# Designing a minibinder for a Deinococcus DUF1795 domain-containing protein

Target sequence: MQFSFRSGTVLAALALTSVASAEYVNAAEKFAVTAPKGWQQVSVPGVVVAFVAPGSTGNFSVNANVVVEKLPAGITVPQYAQAGQAALKRVITDYKLVSSRNVTLGGVAGREQIFSGRQGEFSLYFMQTFALSGGKAYVLTGTTQLKDKATLTPVMAAFVKSFKFKR

Starting binder: MDEEILKRYEEKQEELYKLMKKDPISKKEVLKKLREMDEIAKEAGDKDFGFNGFVRQPITTALLYEQ

Computed backbone of the complex, before any changes:
């Protein structure tokens, strides 16, 4: 199977368009979010939308993405967070929760969870923000290498702030 | 949801979790597993399968690795 993004984007499109932060609108899942400035939208299985940072070279791509997950009836924010942490320990080597706090996402009460861990050769830093609405979880995640964690914070703050529920 | 279909999906999910713990992670094997899981979900008429939203992101990151 090839993921052949061969240097990423279609070169002709980049040469012909001005680069601006684009709003992504998903009518089916009823949300909108703005791509981090200069980041490129990519299609990846398992997420509703993903964006990769410019200059993502070598073996790692800094990214932000949105997942929407339908929930069983009655799931609470603490229950979802706890289940999420348990599941993350299954897929991330040396998983470590760094912090967890109450926040809002699109005006809805939610939670931010920051954690680190390893995938293959990479030591990574993750910032996830989620809220539950309409029987669904909306999860925004940014990921960078641990050594670059300071650069992710402002990017994710803007990405989370841009998130809106749509009617 | 059909419990038999859910069980098959969860077995593939456990296999995916093991693939994600390897060093190095094989993009080819991860993609193949995701397609298998997508096909099972289609048999159930749906995208409501219980991939936990937190887990989907680390899997997405692995697919963005350059080899």
């Amino acid at each position: 199977m090839q993921f052949s993004f061969r240097s990423g984007t279609v070169l002709a499109a980049l040469a012909l368009t001005s680069v601006a932060s684009a709003e992504y609108v998903n009518a089916a899942e009823k949300f909108a979010v703005t791509a981090p400035k200069g980041w490129q939208q990519v299609s990846v299985p398992g997420v509703v939308v993903a964006f990769v940072a410019p200059g993502s070279t070598g073996n790692f791509s800094v990214n932000a993405n949105v997942v929407v997950e339908k929930l069983p009836a009655g799931i609470t924010v603490p229950q979802y967070a706890q289940a999420g942490q348990a599941a993350l320990k299954r897929v991330i080597t040396d998983y470590k929760l760094v912090s967890s706090r109450n926040v809002t996402l699109g005006g809805v009460a939610g939670r931010e969870q920051i954690f680190s861990g390893r995938q293959g050769e990479f030591s990574l830093y993750f910032m996830q923000t989620f809220a539950l609405s309409g029987g669904k979880a909306y999860v925004l995640t940014g990921t960078t290498q641990l050594k670059d964690k300071a650069t992710l914070t402002p990017v994710m703050a803007a990405f989370v702030k841009s998130f809106k529920f749509k009617r | 949801m059909d419990e038999e279909i859910l069980k098959r999906y969860e077995e593939k999910q456990e296999e995916l979790y093991k693939l994600m713990k390897k060093d190095p992670i094989s993009k080819k094997e991860v993609l193949k597993k995701l397609r298998e899981m997508d096909e099972i979900a289609k048999e159930a008429g749906d995208k409501d399968f219980g991939f936990n939203g937190f887990v989907r992101q680390p899997i997405t990151t692995a697919l963005l690795y350059e080899q």

All structures and binding effects described here, however plausible, are computed predictions rather than measurements.

## The edges of the interface

Problem: Round 1 makes the binder mutations I25Y and R56N. Loop residue I25 rests against target Q119 and G120, while R56 in helix 3 grazes target G46 and V67. Is the variant predicted to bind worse than the starting design?

Solution: Yes, it is predicted to be worse, so the start remains the current lead. Y25 keeps the same partners, N56 has no stable contact, and helix 3 loses its packing against target I92 and V44. The pair may unsettle that helix.

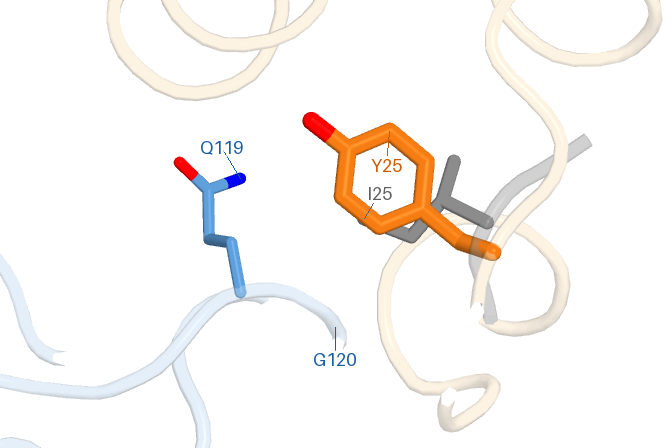
I25Y beside target Q119 and G120, with the old side chain gray, the new one orange and target residues blue. Here and below, any dashes link polar atoms that lie close in one sampled model; a bond that most other predictions lack is treated as absent in the text.

Problem: Round 2 tries M20V and R35S. M20 in helix 1 touches target V91, and R35 in helix 2 has no lasting contact. Does the variant bind more tightly than the current lead?

Solution: No, predicted binding is essentially unchanged, and neither mutation is kept. V20 still reaches target V91, suggesting that a smaller hydrophobic group suffices. New contacts elsewhere, with target P45, N65 and Q119, bring no net benefit.

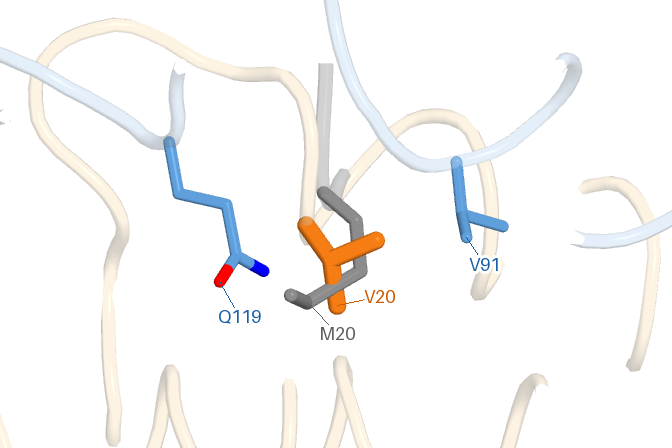
M20V with target V91 and Q119.

Problem: Round 3 brings K27M in helix 2 and L63R in helix 3, where neither original residue touches the target consistently. Do they improve affinity?

Solution: No, predicted affinity drops, and the current lead stays. The variant cannot be placed reliably on the target, so contacts offer no explanation.

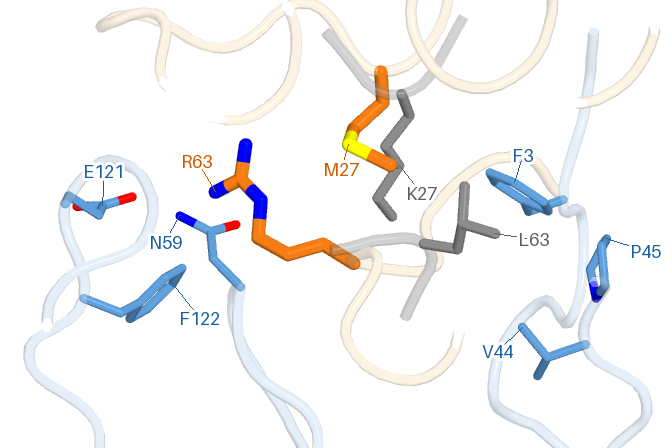
L63R and K27M, laid onto the earlier design's pose, with target V44, P45, E121 and F122.

## The pocket around target Y80 and L88

Problem: Round 4 pairs F54H with R56I in helix 3. F54 sits among target Y80, G84, L88, Q128 and V139, and R56 brushes target G46 and V67. How would binding shift?

Solution: It is not expected to shift, and the pair is dropped. H54 fills much the same pocket, trading target V139 for F130 and making a backbone hydrogen bond to Q128. I56 has no stable partner, and binder L64 leaves target V44. The pocket seems to tolerate a more polar ring.

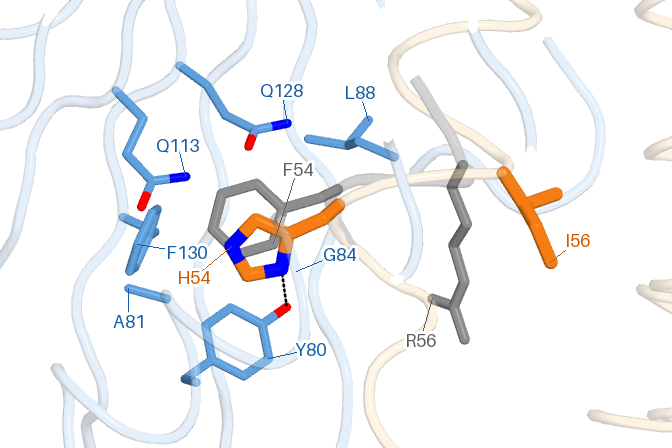
F54H and R56I with target Y80, G84, L88, Q128 and F130.

Problem: Round 5 combines F54M in that pocket with Y17V in helix 1, where the tyrosine lies against target R90 and V91. Is this a worse binder than the current lead?

Solution: No, it is predicted to bind about the same, and it is not adopted. V17 retains only target R90. M54 makes the same contacts as histidine did, so an aromatic ring appears unnecessary.

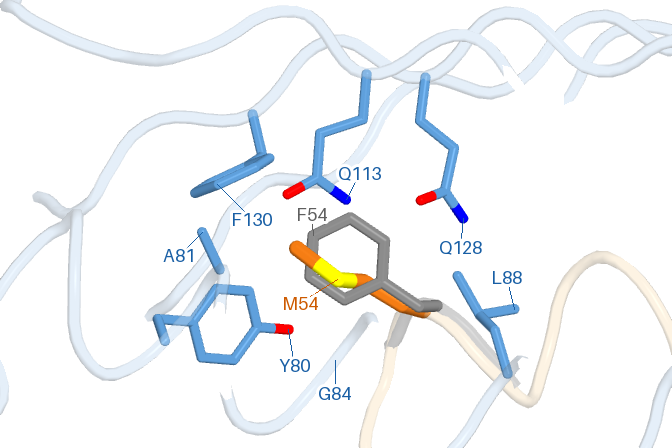
F54M among target Y80, G84, L88, Q128 and F130.

## The polar patch on the target's sheet

Problem: Round 6 introduces Q57S and T61N in helix 3. Q57 leans on target N65 and T141 and hydrogen-bonds to T143, which binder T61 also touches. Does the variant hold the target more tightly?

Solution: Seemingly yes: predicted binding is far stronger, and this becomes the current lead. S57 hydrogen-bonds to target N65 and still touches T141. N61 meets target F60 and T143 and hydrogen-bonds to N63 and Q119, while binder P58 gains target F126. A short hydroxyl and an amide probably match these polar groups well, though their separate contributions are unknown.

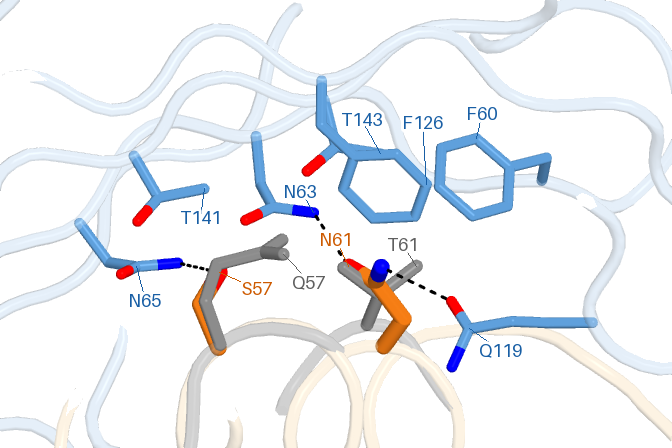
Q57S and T61N with target F60, N63, N65, Q119, T141 and T143.

Problem: Round 7 tests S57Y and L64Y. S57 engages target N65 and T141. L64, late in helix 3, nestles against target V44, V52 and N63, with a backbone hydrogen bond to S61. Is the variant worse at binding than the current lead?

Solution: Yes, it is predicted to be far worse and is discarded. Y57 contacts target Q128 and V139 in place of the serine's partners, and Y64 only skims target N59 and F60. Binder P58 also loses target F126. One or both tyrosines are probably too bulky for their sites.

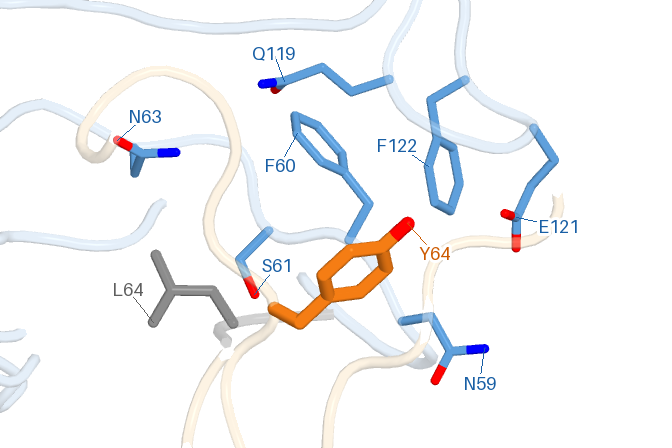
L64Y with target N59, F60, S61 and N63.

## Helix 3 and the loop before it

Problem: Round 8 makes D48L and L63I. In the current lead, loop residue D48 forms a salt bridge with target K70, and L63 touches target V44 and P45. Does the variant bind more tightly?

Solution: No, computed binding is far weaker, so the lead stands. L48 has no stable partner, and I63 keeps only target V44. Elsewhere, a backbone bond to target E69 appears, but contacts with K89 and V139 disappear. The lost charge pair could be responsible, as could a beta-branched residue in the helix.

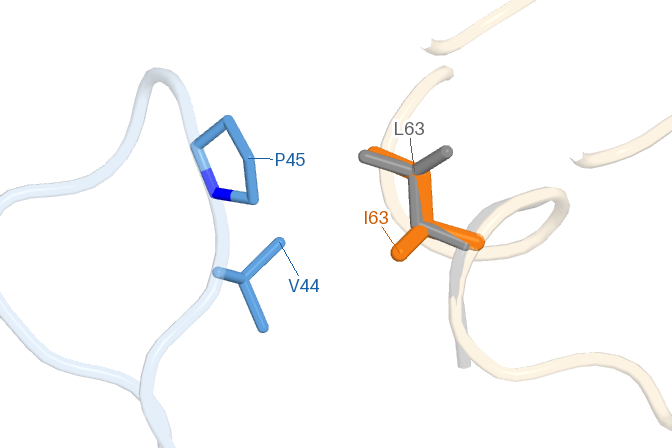
L63I beside target V44 and P45.

Problem: Round 9 combines F54M with T60A. F54 now touches target Y80, A81, G84, L88, Q128, F130 and V139, and binder T60 rests on target V44 and V47. Does the pair improve affinity?

Solution: Yes, predicted affinity improves, and both mutations join the current lead. M54 gives up target A81 and V139 but retains the other pocket contacts and a backbone bond to Q128. A60 only brushes the two valines, and binder K21 gains target I92. Less bulk may help the helix settle, but neither mutation is tested alone, and F54M brings no gain alongside Y17V.

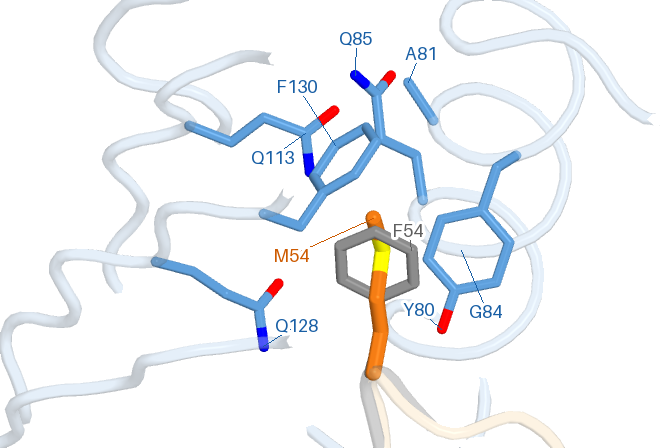
F54M with target Y80, A81, G84, Q128 and F130.

Problem: Round 10 tries G53A and P58M in helix 3. G53 makes a backbone hydrogen bond to target E69. P58 makes one to target Q119 and fits against L88, V91, I92 and F126. How would binding shift?

Solution: It is expected to weaken, so neither is kept. Both backbone bonds survive, A53 adds packing against target V67, E69 and V139, and M58 adds target F115. However, binder V55 and R56 lose target L88 and G46, respectively. The larger side chains may displace their neighbors, so extra contacts need not mean a better fit.

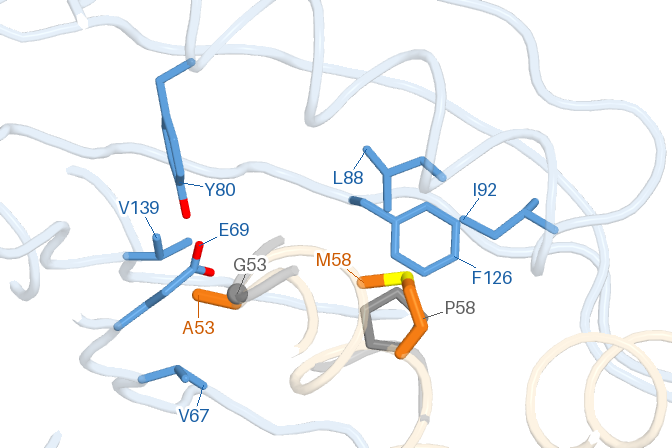
G53A and P58M with target V67, E69, L88, I92, F126 and V139.

## The binder's loops and ends

Problem: Round 11 brings the loop mutations D23N and E66P. D23 touches target G120, while E66 has no lasting contact in the current lead. Is this a worse binder?

Solution: No, modelled binding is about the same, and the lead is unchanged. N23 adds a hydrogen bond to the backbone of target E121, and P66 grazes target N59 and S61. The new bond may merely replace one with water.

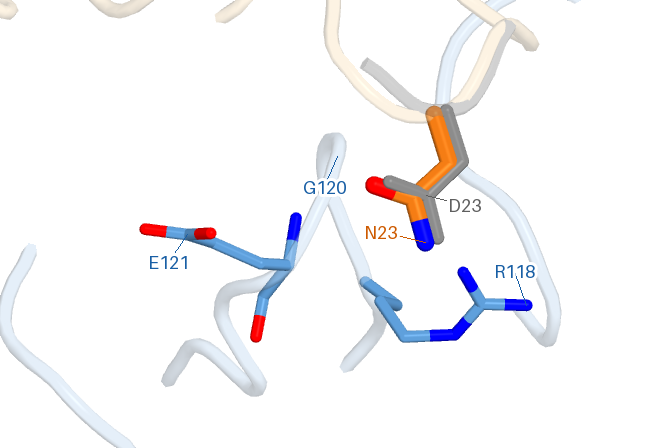
D23N with target R118, G120 and E121.

Problem: Round 12 pairs N52L with L64V. Loop residue N52 touches target A87, and L64 contacts target V44, V52, S61 and N63. Does the variant hold on more tightly?

Solution: Seemingly not; its predicted grip loosens, and it is set aside. L52 only skims target E69, V64 retains just target V44, and binder P58 loses target V91. Valine may be too short for the leucine's site, although N52L could also contribute.

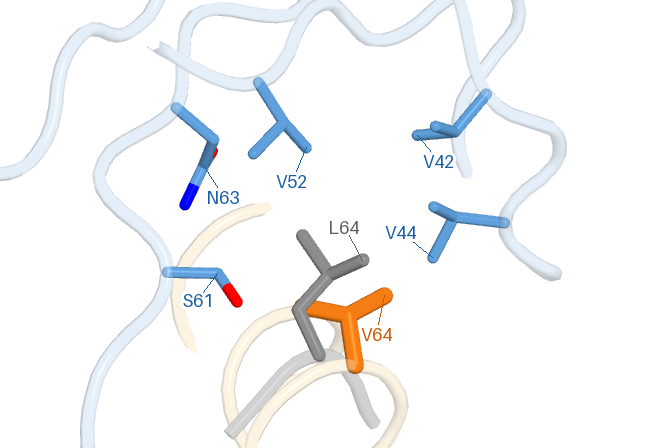
L64V with target V42, V44, V52, S61 and N63.

Problem: Round 13 makes E3K and D23N. E3 in helix 1 has no stable target contact, and D23 lies against target G120. Is the variant worse at binding than the current lead?

Solution: No, it is predicted to be equivalent and is not carried forward. K3 finds no partner, N23 again bonds to the backbone of target E121, and binder P58 loses target V91. Once more, that hydrogen bond seems to add little.

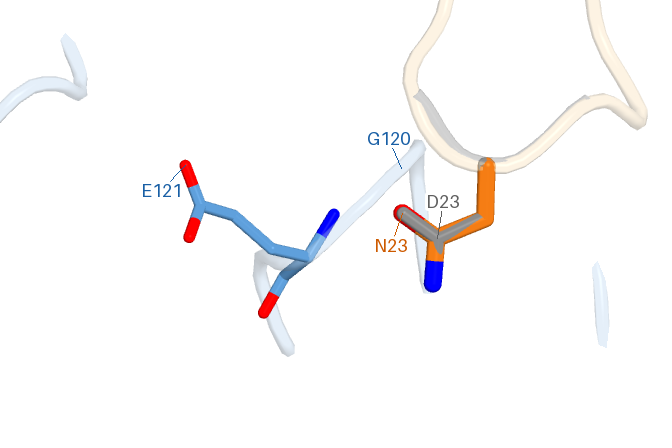
D23N beside target G120 and E121.

## The binding faces of helices 3 and 1

Problem: Round 14 tests A60I and N61L. A60 lightly touches target V44 and V47. N61 hydrogen-bonds to target N63 and Q119 and rests against F60 and T143. Does the variant bind more tightly than the current lead?

Solution: No, predicted binding is far weaker, and the lead holds. I60 presses on target V44, G46 and V47, while L61 touches only target N63, without hydrogen bonds. Binder M54 also loses target L88. Leucine's side chain cannot satisfy the polar partners, and isoleucine may crowd the helix.

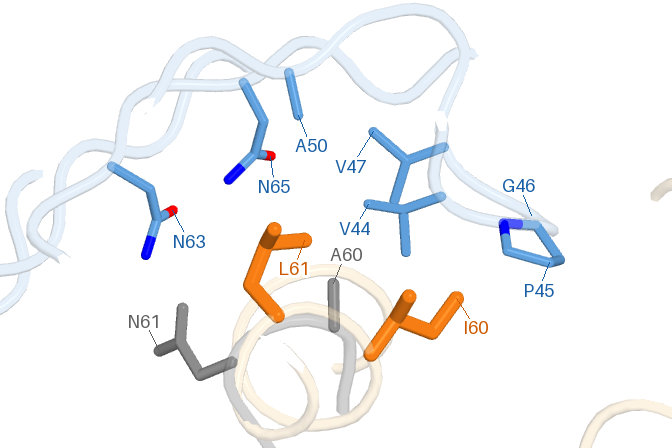
A60I and N61L with target V44, G46, V47, N63 and N65.

Problem: Round 15 introduces R56M and P58A. R56 now lies along target G46, V67 and E69 and hydrogen-bonds to the backbone of V68. P58 meets target L88, V91, I92 and F126. Does affinity improve?

Solution: No, computed affinity drops, and both are rejected. M56 keeps target G46 and V67 but lacks the hydrogen bond. A58 retains only its backbone bond to target Q119. Lost hydrophobic packing, the missing arginine bond or both probably account for the drop.

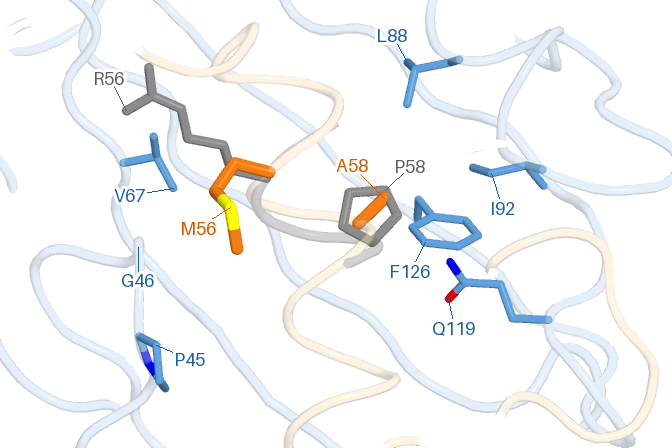
R56M and P58A with target G46, V67, L88, I92, Q119 and F126.

Problem: Round 16 combines K21T with L64Y. K21 in helix 1 runs along target R90 through T93 and hydrogen-bonds to the backbone of K89. L64 occupies its site by target V44, V52 and N63. How would binding shift?

Solution: It is predicted to weaken greatly, leaving the lead in place. No reliable bound arrangement emerges to explain why. Both variants carrying L64Y fare very poorly, which suggests a size limit without isolating it.

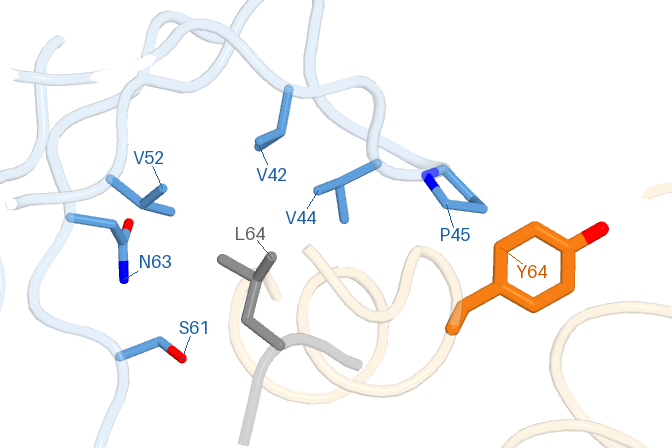
L64Y, laid onto the earlier design's pose, with target V44, V52, S61 and N63.

Problem: Round 17 makes K21A and S57Q. K21 contacts target K89 through T93, while S57 hydrogen-bonds to target N65 and touches T141. Is this a worse binder than the current lead?

Solution: Yes, it is predicted to bind worse and is not kept. A21 just reaches target T93. Q57 rests on target N65, F126 and T141 and hydrogen-bonds to T143 instead of N65, while binder P58 loses F126. Shortening the lysine and lengthening the serine may both carry a cost.

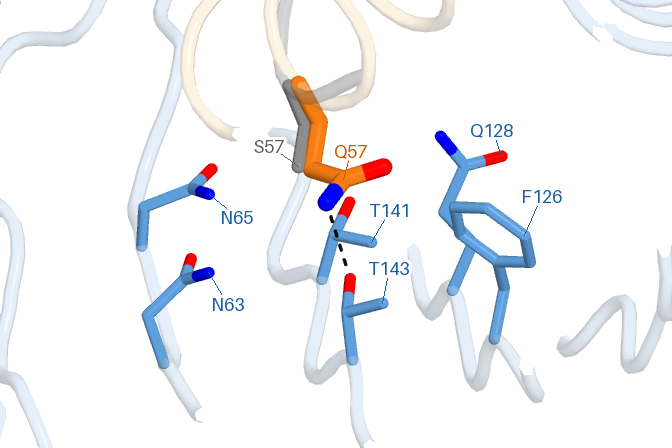
S57Q with target N65, F126, T141 and T143.

## The whole interface

The best design comes from round 9. It carries F54M, Q57S, T60A and T61N and is predicted to bind far better than the start.

Final binder: MDEEILKRYEEKQEELYKLMKKDPISKKEVLKKLREMDEIAKEAGDKDFGFNGMVRSPIANALLYEQ

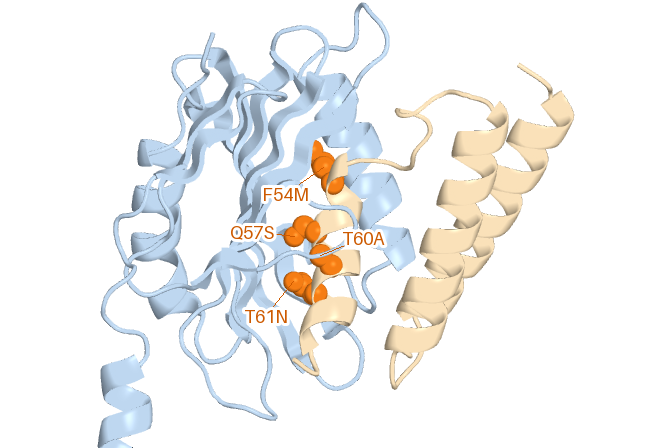
The final complex, with the target pale blue, the binder pale orange and side chains that differ from the start as orange spheres.

The predictions favor an interface carried by binder helix 3, with compact polar side chains at its center: serine at 57 for target N65, and asparagine at 61 for target N63 and Q119. Around these they favor well-fitted hydrophobic groups: proline at 58 against target L88, I92 and F126, and leucine at 64 against target V44 and V52. Position 54, by target Y80 and L88, seems more tolerant, with methionine favored in combination with alanine at 60.

The predictions also favor retaining binder K21 along target K89 through T93, R56 near target V68, and D48, G53 and L63, although all this evidence comes from paired mutations. They disfavor variants with tyrosine at 57 or 64, larger hydrophobic residues at 60 and 61 together, methionine or alanine at 58, or a shortened side chain at 21 or 64.